# Fitting a nanobody to a DUF4488 protein

How can one binder satisfy aromatic rings, small hydrophobic side chains, charges of both signs and a glycine-rich loop? This site on a DUF4488 domain-containing protein from Pseudoalteromonas presents them all. Nonpolar surfaces benefit from burial, while polar groups need new partners when they give up water.

Target sequence: MKCLVVSLLAFSSFSMANPLLGSWEFVEGKYAVDGGFVTAKAPELTSVKLITGTHFNYITQKNGEFHYAGGGKYVLTNQQFVETFSYGNIPSLLGKTMAFDYKIDGNLWHHSLTENGKLIEAEVWRKIK

Starting nanobody: QVQLQESGGGLVQPGGSLRLSCAASGTDSSFLRMGWYRQAPGKERELVASIYGFDLAGYAESVEGRFTISRDNVKNTLYLQMNSLKPEDTAMYYCRDEDSGSWGQGTQVTVSS

Predicted starting complex, target first:
């Protein structure tokens, strides 16, 4: 009469192997340009990023209209999210690999790229239920 | 190897307009970060406008409000629309792919009455 509670823990440990799994919405980003940064923020720029066990995908709108989309495979290592583009509407990205630093802070995904000690890109994504 | 080919330069009167183009090709870059630079005789090459991704742009103070950088991501072509041109805009204009550090050969813009 004591075998009713064992099943709950097996499912949670499997889902915690990859903290990026799921759907994420764009909050804000800053991007290096001439002597500074430009920023983009929701709701002027909106995007949903979908992460499966093997693939990343995103669809981005600007002022409510389709702007761009892309996706491919990714690899998680230590603190890096490494994207390889396989599809999208920007042909020059196909086959390119980009390694981002990432950090999870509650329901926020901080996503950044640094080159030669300089910040190139930083984005914040929020988990969607 | 990255290759960049500028075109669209020429002679124009003050107050006129020109549109520069830069065709980019090669397998060693995503072309995500590109820019337009210019070099006047006797001066150092200076950044004029830069673009990140699809349309995130920055400008030198001397051209802001007059110049517009844009790109055609399908053709992989970078543009510089130059309006309200002034004699001090006279220079050789260069396209650069920031990730590879590659430069085009340049296109001359001359603004004179």
């Amino acid at each position: 009469m004591k075998c009713l509670v064992v099943s709950l823990l097996a499912f949670s440990s499997f889902s915690m192997a990859n903290p990026l799994l799921g759907s994420w919405e764009f909050v804000e980003g800053k991007y290096a340009v001439d002597g500074g940064f430009v920023t983009a923020k929701a709701p002027e720029l909106t995007s949903v990023k979908l992460i499966t066990g093997t693939h990343f995908n995103y669809i981005t709108q600007k002022n409510g209209e389709f702007h761009y989309a892309g996706g491919g495979k990714y690899v998680l290592t230590n603190q890096q999210f490494v994207e390889t583009f396989s599809y999208g509407n920007i042909p020059s990205l196909l086959g390119k690999t980009m390694a981002f630093d990432y950090k999870i802070d509650g329901n926020l995904w901080h996503h950044s790229l640094t080159e030669n000690g300089k910040l190139i890109e930083a984005e914040v994504w929020r988990k969607i239920k | 190897q990255v290759q960049l080919q500028e075109s669209g330069g020429g002679l124009v009167q003050p107050g006129g307009s020109l549109r520069l183009s830069c065709a980019a090709s090669g397998t060693d870059s995503s072309f995500l970060r590109m820019g337009w630079y210019r070099q006047a005789p006797g001066k150092e090459r200076e950044l004029v406008a830069s673009i990140y991704g699809f349309d995130l742009a920055g400008y030198a103070e001397s051209v802001e409000g007059r110049f517009t950088i844009s790109r055609d991501n399908v053709k992989n072509t970078l543009y510089l629309q130059m309006n309200s041109l002034k004699p001090e805009d006279t220079a050789m204009y260069y396209c650069r792919d920031e990730d590879s550090g590659s430069w085009g050969q340049g296109t001359q813009v001359t603004v004179s009455s």

The structures here are modeled, and every verdict on binding is a prediction drawn from them rather than a measurement. Numbering runs sequentially along each chain, without an antibody scheme. Each trial mutates the baseline, the best design so far.

## The CDR1 and CDR2 surface

Problem 1. What happens when the binder changes phenylalanine 31 to valine and tyrosine 52 to phenylalanine?

Solution. Predicted binding is weaker, so the baseline stays. Binder Tyr52 originally rests against target Tyr31, Ile120 and Glu121 and hydrogen-bonds to that glutamate, while binder Phe31 only grazes target Ser92. Losing the tyrosine hydroxyl may matter, but the variant cannot be placed reliably, so its contacts are unknown.

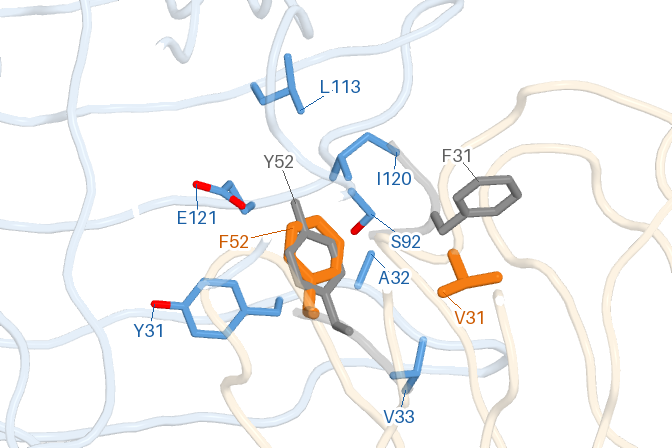
Tyrosine 52 to phenylalanine and phenylalanine 31 to valine, with old side chains gray, new ones orange and target residues, including Tyr31, Ser92 and Glu121, blue. In every panel, a dashed line is a polar contact in that particular model; a bond that most other predictions lack is treated as absent in the text.

Problem 2. How does the binder fare with serine 29 to alanine, alanine 57 to threonine and glycine 58 to arginine?

Solution. The combination is computed to be highly favorable and becomes the baseline. Binder Gly58 scarcely reaches target Val33, whereas Arg58 lies along target Val33, Gly35 and Gly36 and hydrogen-bonds to the Gly35 backbone. Glycine-rich loops expose carbonyls that suit arginine's long, hydrogen-donating side chain. Binder positions 29 and 57 remain marginal, making arginine the likeliest contributor, though it is not tested alone.

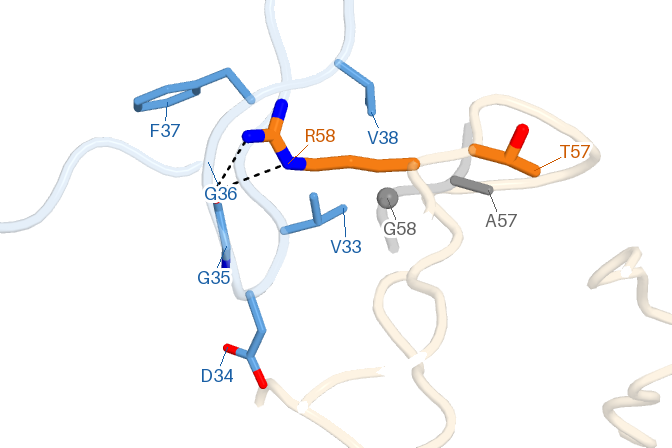
Glycine 58 to arginine and alanine 57 to threonine beside target Val33 through Val38.

## CDR3 and the target's Asp34 loop

Problem 3. What follows from mutating glutamate 98 to glutamine, serine 100 to threonine and glycine 101 to aspartate?

Solution. These mutations are predicted to improve binding, and all carry forward. Binder Glu98 contacts target Val33 and Asp34 and hydrogen-bonds to the Asp34 backbone, but brings like charges together. Gln98 keeps those contacts without the charge, plausibly relieving repulsion. Binder positions 100 and 101 have no stable target contact before or after.

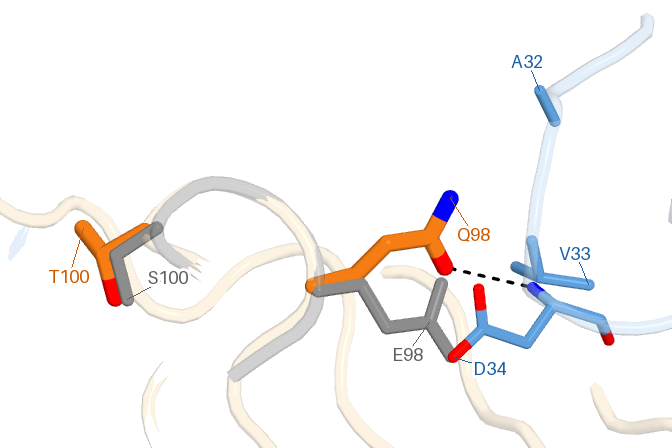
Glutamate 98 to glutamine and serine 100 to threonine, with target Ala32, Val33 and Asp34.

Problem 4. What is the effect of arginine 58 to phenylalanine, glutamine 98 to glutamate and threonine 100 to serine?

Solution. Predicted binding is much weaker, and the set is discarded. Binder Phe58 covers target Val33 and Gly35, but its ring cannot supply arginine's hydrogen bond. Binder Glu98 again sits near target Asp34, and binder Asp99 approaches target Glu115. Lost bonding and repulsion may both contribute.

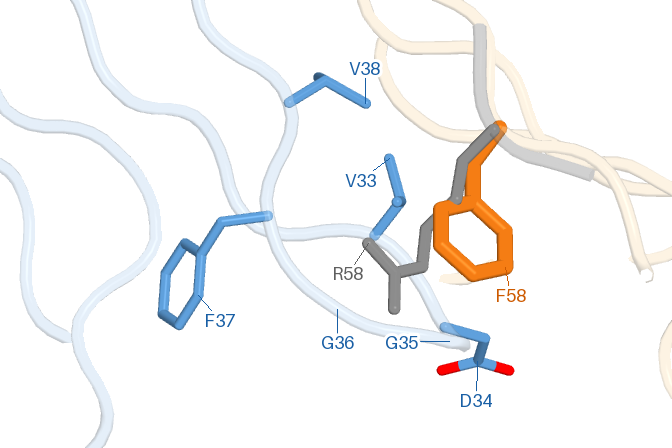
Arginine 58 to phenylalanine beside target Val33 through Val38.

## CDR1 and its neighbors

Problem 5. How do alanine 29 to isoleucine and threonine 57 to alanine affect the design?

Solution. The pair is predicted to be beneficial and joins the baseline. Local contacts do not explain why: binder Ile29 loses alanine's faint contact with target Ser92 and Lys96, and binder position 57 still just brushes target Val38. Elsewhere, binder Asp28 gains target Pro91, and binder Phe31 settles against target Tyr68 and Ile90. CDR1 may be better seated, although other contacts disappear, including binder Tyr52's bond to target Glu121.

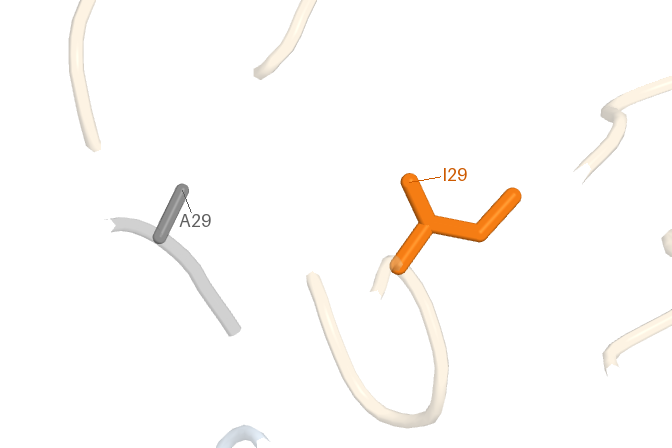
Alanine 29 to isoleucine, with the old binder laid onto the new pose and no target residue near enough to draw.

Problem 6. What comes of aspartate 28 to threonine with arginine 33 to threonine?

Solution. They are predicted to impair binding severely, and neither is kept. In the baseline, binder Asp28 leans on target Pro91, and binder Arg33 hydrogen-bonds to the backbone of target Ala32. Threonine is probably too short to replace that arginine, but no dependable model of the complex emerges to check.

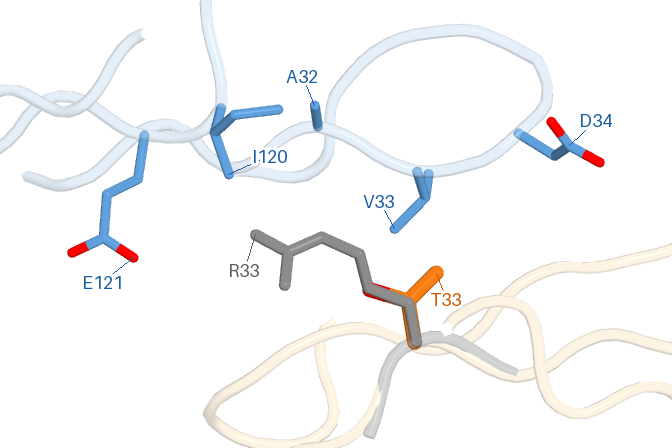
Arginine 33 to threonine, laid onto the earlier pose near target Ala32, Ile120 and Glu121.

Problem 7. Where do leucine 32 to tyrosine and glutamine 98 to asparagine lead?

Solution. The pair is computed to be highly unfavorable, so the baseline holds. Binder position 32 shifts from target Ser92 to Leu93. The shorter binder Asn98 still hydrogen-bonds to target Asp34 but loses glutamine's packing and backbone bond. Bonds from binder Ser30 to target Ser92 and binder Arg33 to target Ala32 also vanish, suggesting a wider disturbance.

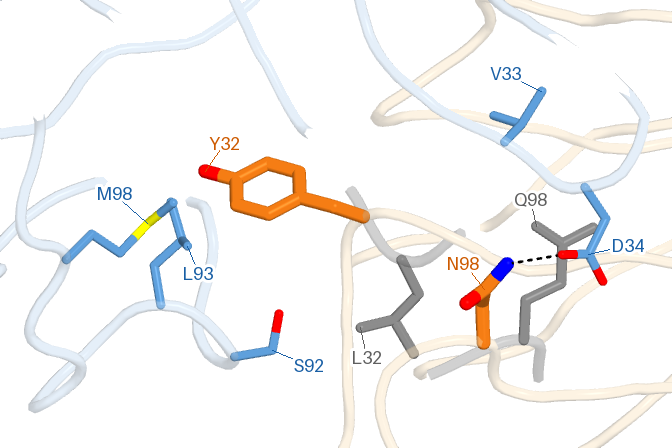
Glutamine 98 to asparagine and leucine 32 to tyrosine, with target Asp34, Ser92 and Leu93.

## Around the target's His67 and Tyr68

Problem 8. What do phenylalanine 31 to alanine and phenylalanine 54 to leucine do?

Solution. They are predicted to be deleterious and are dropped. Binder Ala31 gives up target Tyr68 and Ile90 and merely skims target Ser92. Binder Leu54 retains target His67 but loses Tyr68. Both mutations withdraw a ring from the same target tyrosine, a plausible cost.

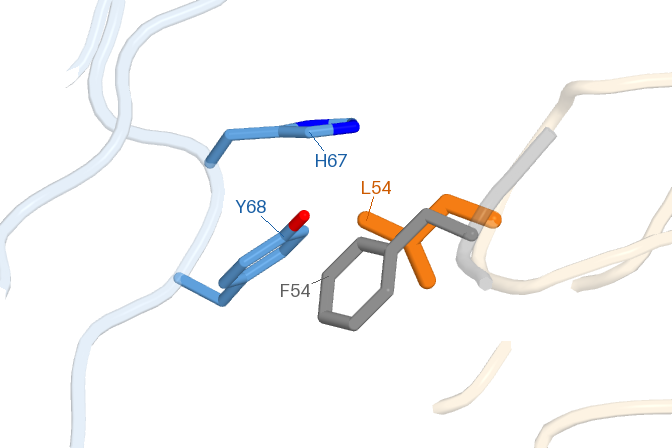
Phenylalanine 54 to leucine beside target His67 and Tyr68.

Problem 9. How does the design respond to serine 30 to asparagine, glycine 53 to leucine and arginine 58 to lysine?

Solution. Predicted binding is weaker, leaving the baseline in place. Binder Leu53 adds contact with target Tyr68, but binder Asn30 loses the backbone bond to target Ser92. Binder Lys58 touches target Gly35 and Gly36 without arginine's bonds to the target backbone at Gly35 and Phe37. Positive charge alone seems a poor substitute for arginine's broad guanidinium group.

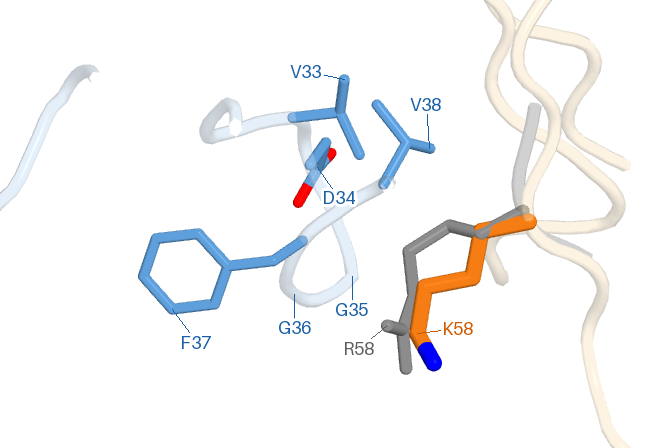
Arginine 58 to lysine beside target Val33 through Val38.

Problem 10. What results from aspartate 28 to serine, phenylalanine 54 to glutamate and alanine 57 to isoleucine?

Solution. This set is predicted to be strongly deleterious and is not adopted. Binder Ser28 keeps target Pro91 and adds Ser92, while binder Ile57 still hardly meets target Val38. Binder Glu54 holds target His67 but loses Tyr68. A carboxylate, costly to strip of water, probably suits this aromatic patch poorly.

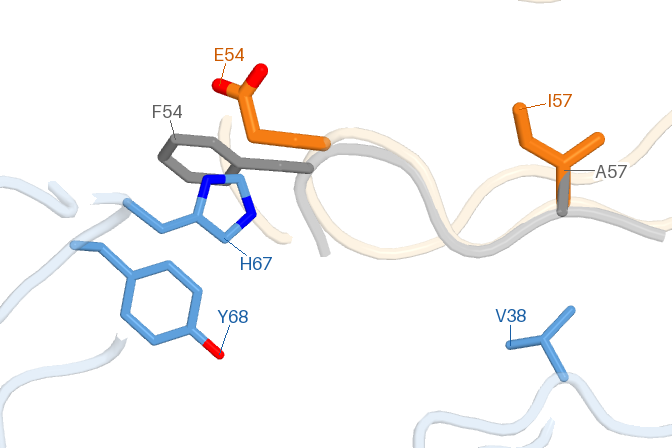
Phenylalanine 54 to glutamate and alanine 57 to isoleucine, with target Val38, His67 and Tyr68.

Problem 11. What about phenylalanine 31 to methionine, leucine 32 to arginine and glycine 53 to leucine?

Solution. Together they are computed to be unfavorable, and the baseline remains. Binder Met31 keeps target Tyr68 and Ile90 and adds Leu93, and binder Leu53 reaches target Tyr31. However, binder Arg32 loses leucine's contact with target Ser92, and binder Ser30 loses its backbone bond there. The added packing may not repay a displaced CDR1.

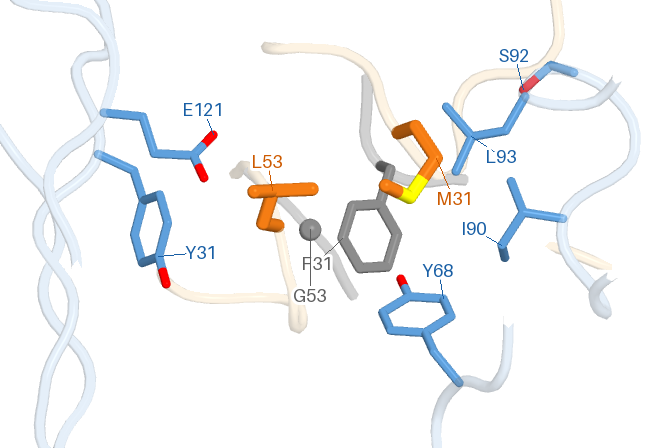
Phenylalanine 31 to methionine and glycine 53 to leucine, with target Tyr31, Tyr68, Ile90 and Leu93.

Problem 12. How do phenylalanine 54 to tryptophan, leucine 56 to glutamate and alanine 57 to histidine compare with the baseline?

Solution. They are predicted to impair binding and are set aside. Binder Trp54 spreads across target Tyr31, Leu45, Tyr58, Thr60 and Tyr68, while binder His57 stays peripheral. Binder Glu56 loses leucine's contact with target Tyr31 and forms a salt bridge to target Lys62, as binder Asp55 loses its own. Placing charge against target Val38 and Ala40 may outweigh the new contacts.

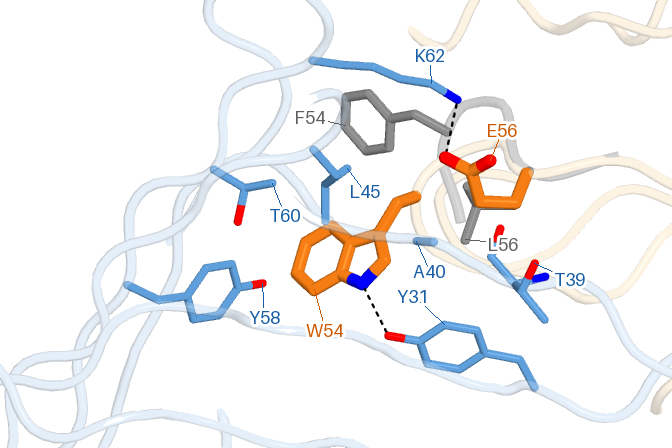
Phenylalanine 54 to tryptophan and leucine 56 to glutamate near target Tyr31, Ala40 and Lys62, with the old binder laid onto the new pose.

## CDR2 and CDR1 along the target's strands

Problem 13. What happens with arginine 33 to leucine, isoleucine 51 to threonine and phenylalanine 54 to histidine?

Solution. Predicted binding is far weaker, so none carries forward. Leucine cannot reproduce binder Arg33's side-chain bond to target Ala32. In the baseline, binder Ile51 only grazes target Val33, and binder Phe54 covers target His67 and Tyr68. The variant's placement is too uncertain to show which contacts survive.

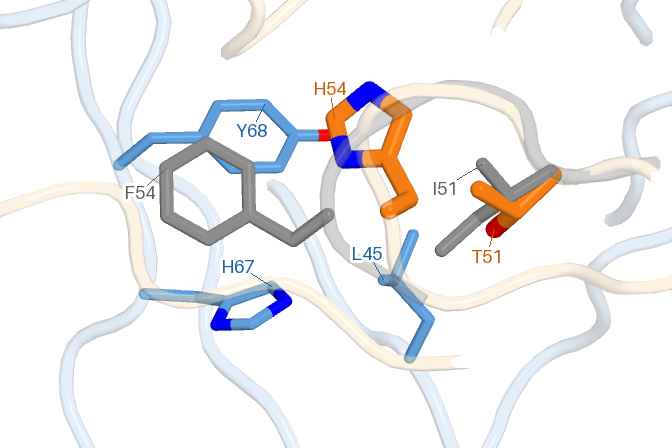
Phenylalanine 54 to histidine and isoleucine 51 to threonine, laid onto the earlier pose with target Leu45, His67 and Tyr68.

Problem 14. What is the outcome of phenylalanine 31 to valine, isoleucine 51 to lysine and phenylalanine 54 to leucine?

Solution. The set is computed to be very unfavorable, and the baseline stands. Binder Leu54 keeps target His67 and Tyr68 this time, and binder Lys51 remains marginal. Binder Val31 trades target Tyr68 and Ile90 for Ser92, while binder Ser30 and Arg33 lose their hydrogen bonds to the target. Poorer seating of CDR1 is a reasonable inference.

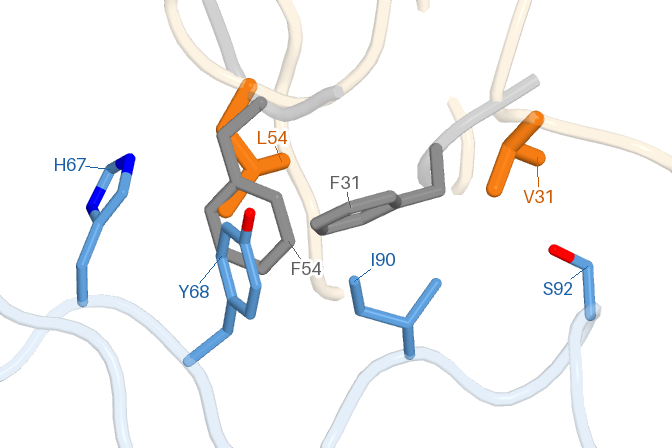
Phenylalanine 31 to valine and phenylalanine 54 to leucine near target His67, Tyr68, Ile90 and Ser92, with the old binder laid onto the new pose.

Problem 15. How does the binder take tyrosine 52 to serine, leucine 56 to proline and arginine 58 to lysine?

Solution. These mutations are predicted to impair binding greatly and are discarded. Binder Ser52 only brushes target Tyr31 and Val38, which tyrosine covers, and binder Pro56 also loses target Tyr31. Binder Lys58 retains just target Gly35, without arginine's hydrogen bonds. Thinner contact all along CDR2 probably explains the drop.

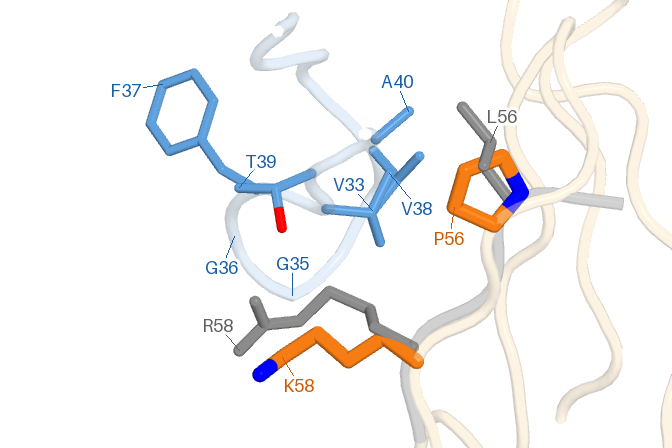
Arginine 58 to lysine and leucine 56 to proline, with target Gly35, Phe37, Val38 and Ala40.

Problem 16. What follows from arginine 33 to leucine and aspartate 55 to glutamine?

Solution. Predicted binding is much weaker, and the baseline is unchanged. Binder Arg33's bond to target Ala32 and binder Asp55's salt bridge to target Lys62 both depend on groups that these mutations remove. With no trustworthy bound structure, the cost cannot be divided between them.

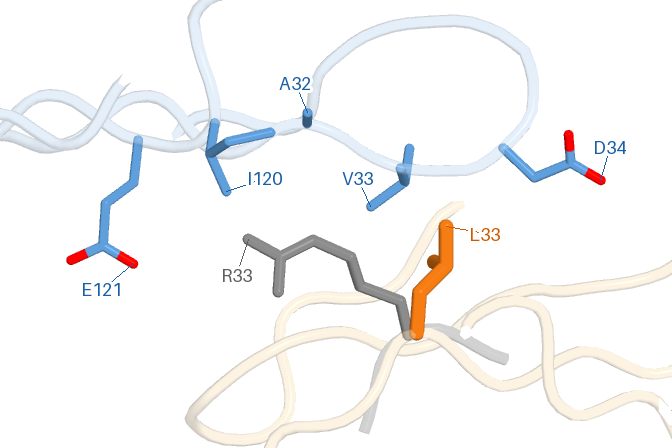
Arginine 33 to leucine near target Ala32, Ile120 and Glu121.

Problem 17. What does phenylalanine 54 to tryptophan do alone?

Solution. It is predicted to be beneficial and enters the baseline. Binder Trp54 rests on target His67 and Tyr68 as phenylalanine does, perhaps covering them more fully. Binder Asp28 and Ser30 also gain hydrogen bonds to the backbone of target Ser92. The loss in trial 12 therefore probably arises from the accompanying mutations or their interplay with tryptophan.

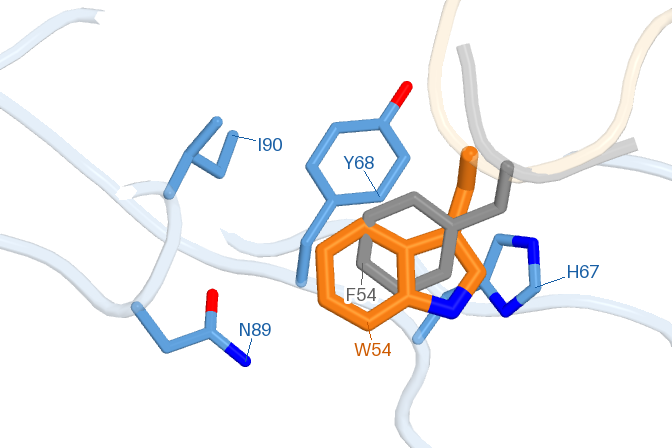
Phenylalanine 54 to tryptophan beside target His67, Tyr68, Asn89 and Ile90.

## The whole interface

Trial 17 gives the best design, with predicted binding far stronger than at the start. It carries serine 29 to isoleucine, phenylalanine 54 to tryptophan, glycine 58 to arginine, glutamate 98 to glutamine, serine 100 to threonine and glycine 101 to aspartate, and its interface is modeled with confidence.

Final sequence: QVQLQESGGGLVQPGGSLRLSCAASGTDISFLRMGWYRQAPGKERELVASIYGWDLARYAESVEGRFTISRDNVKNTLYLQMNSLKPEDTAMYYCRDQDTDSWGQGTQVTVSS

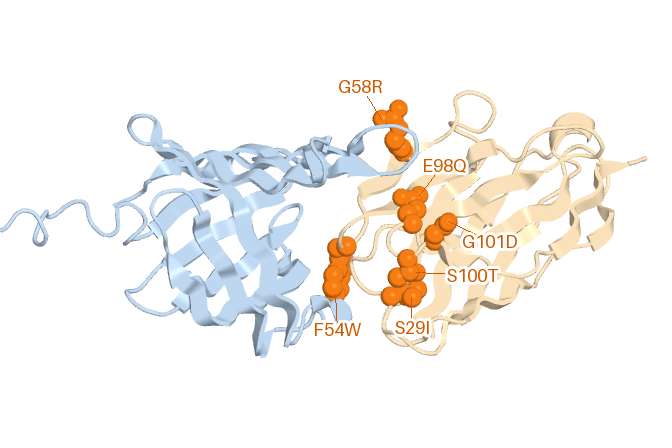
The whole final complex, with the target pale blue, the binder pale orange and side chains that differ from the start as orange spheres.

Around the target's Asp34 loop, the predictions favor long hydrogen-bond donors: binder Arg58 for the backbone of target Gly35 and Phe37, and neutral binder Gln98 beside target Asp34, which also pairs with binder Arg96 and Tyr37.

On the aromatic and nonpolar surfaces, they favor bulky partners. Binder Trp54 covers target His67 and Tyr68, binder Phe31 meets target Tyr68 and Ile90, and binder Tyr52 and Leu56 share target Tyr31 and Val38. They also favor keeping binder Arg33 at the backbone of target Ala32, binder Asp55 opposite target Lys62, and binder Asp28 and Ser30 at target Ser92.

The predictions argue against acids at binder positions 54, 56 and 98, lysine or phenylalanine at 58, removing the rings at 31 and 52, and replacing Arg33, which always accompanies an uncertain complex. Only tryptophan 54 is tested alone, so the other preferences are inferences from combined mutations.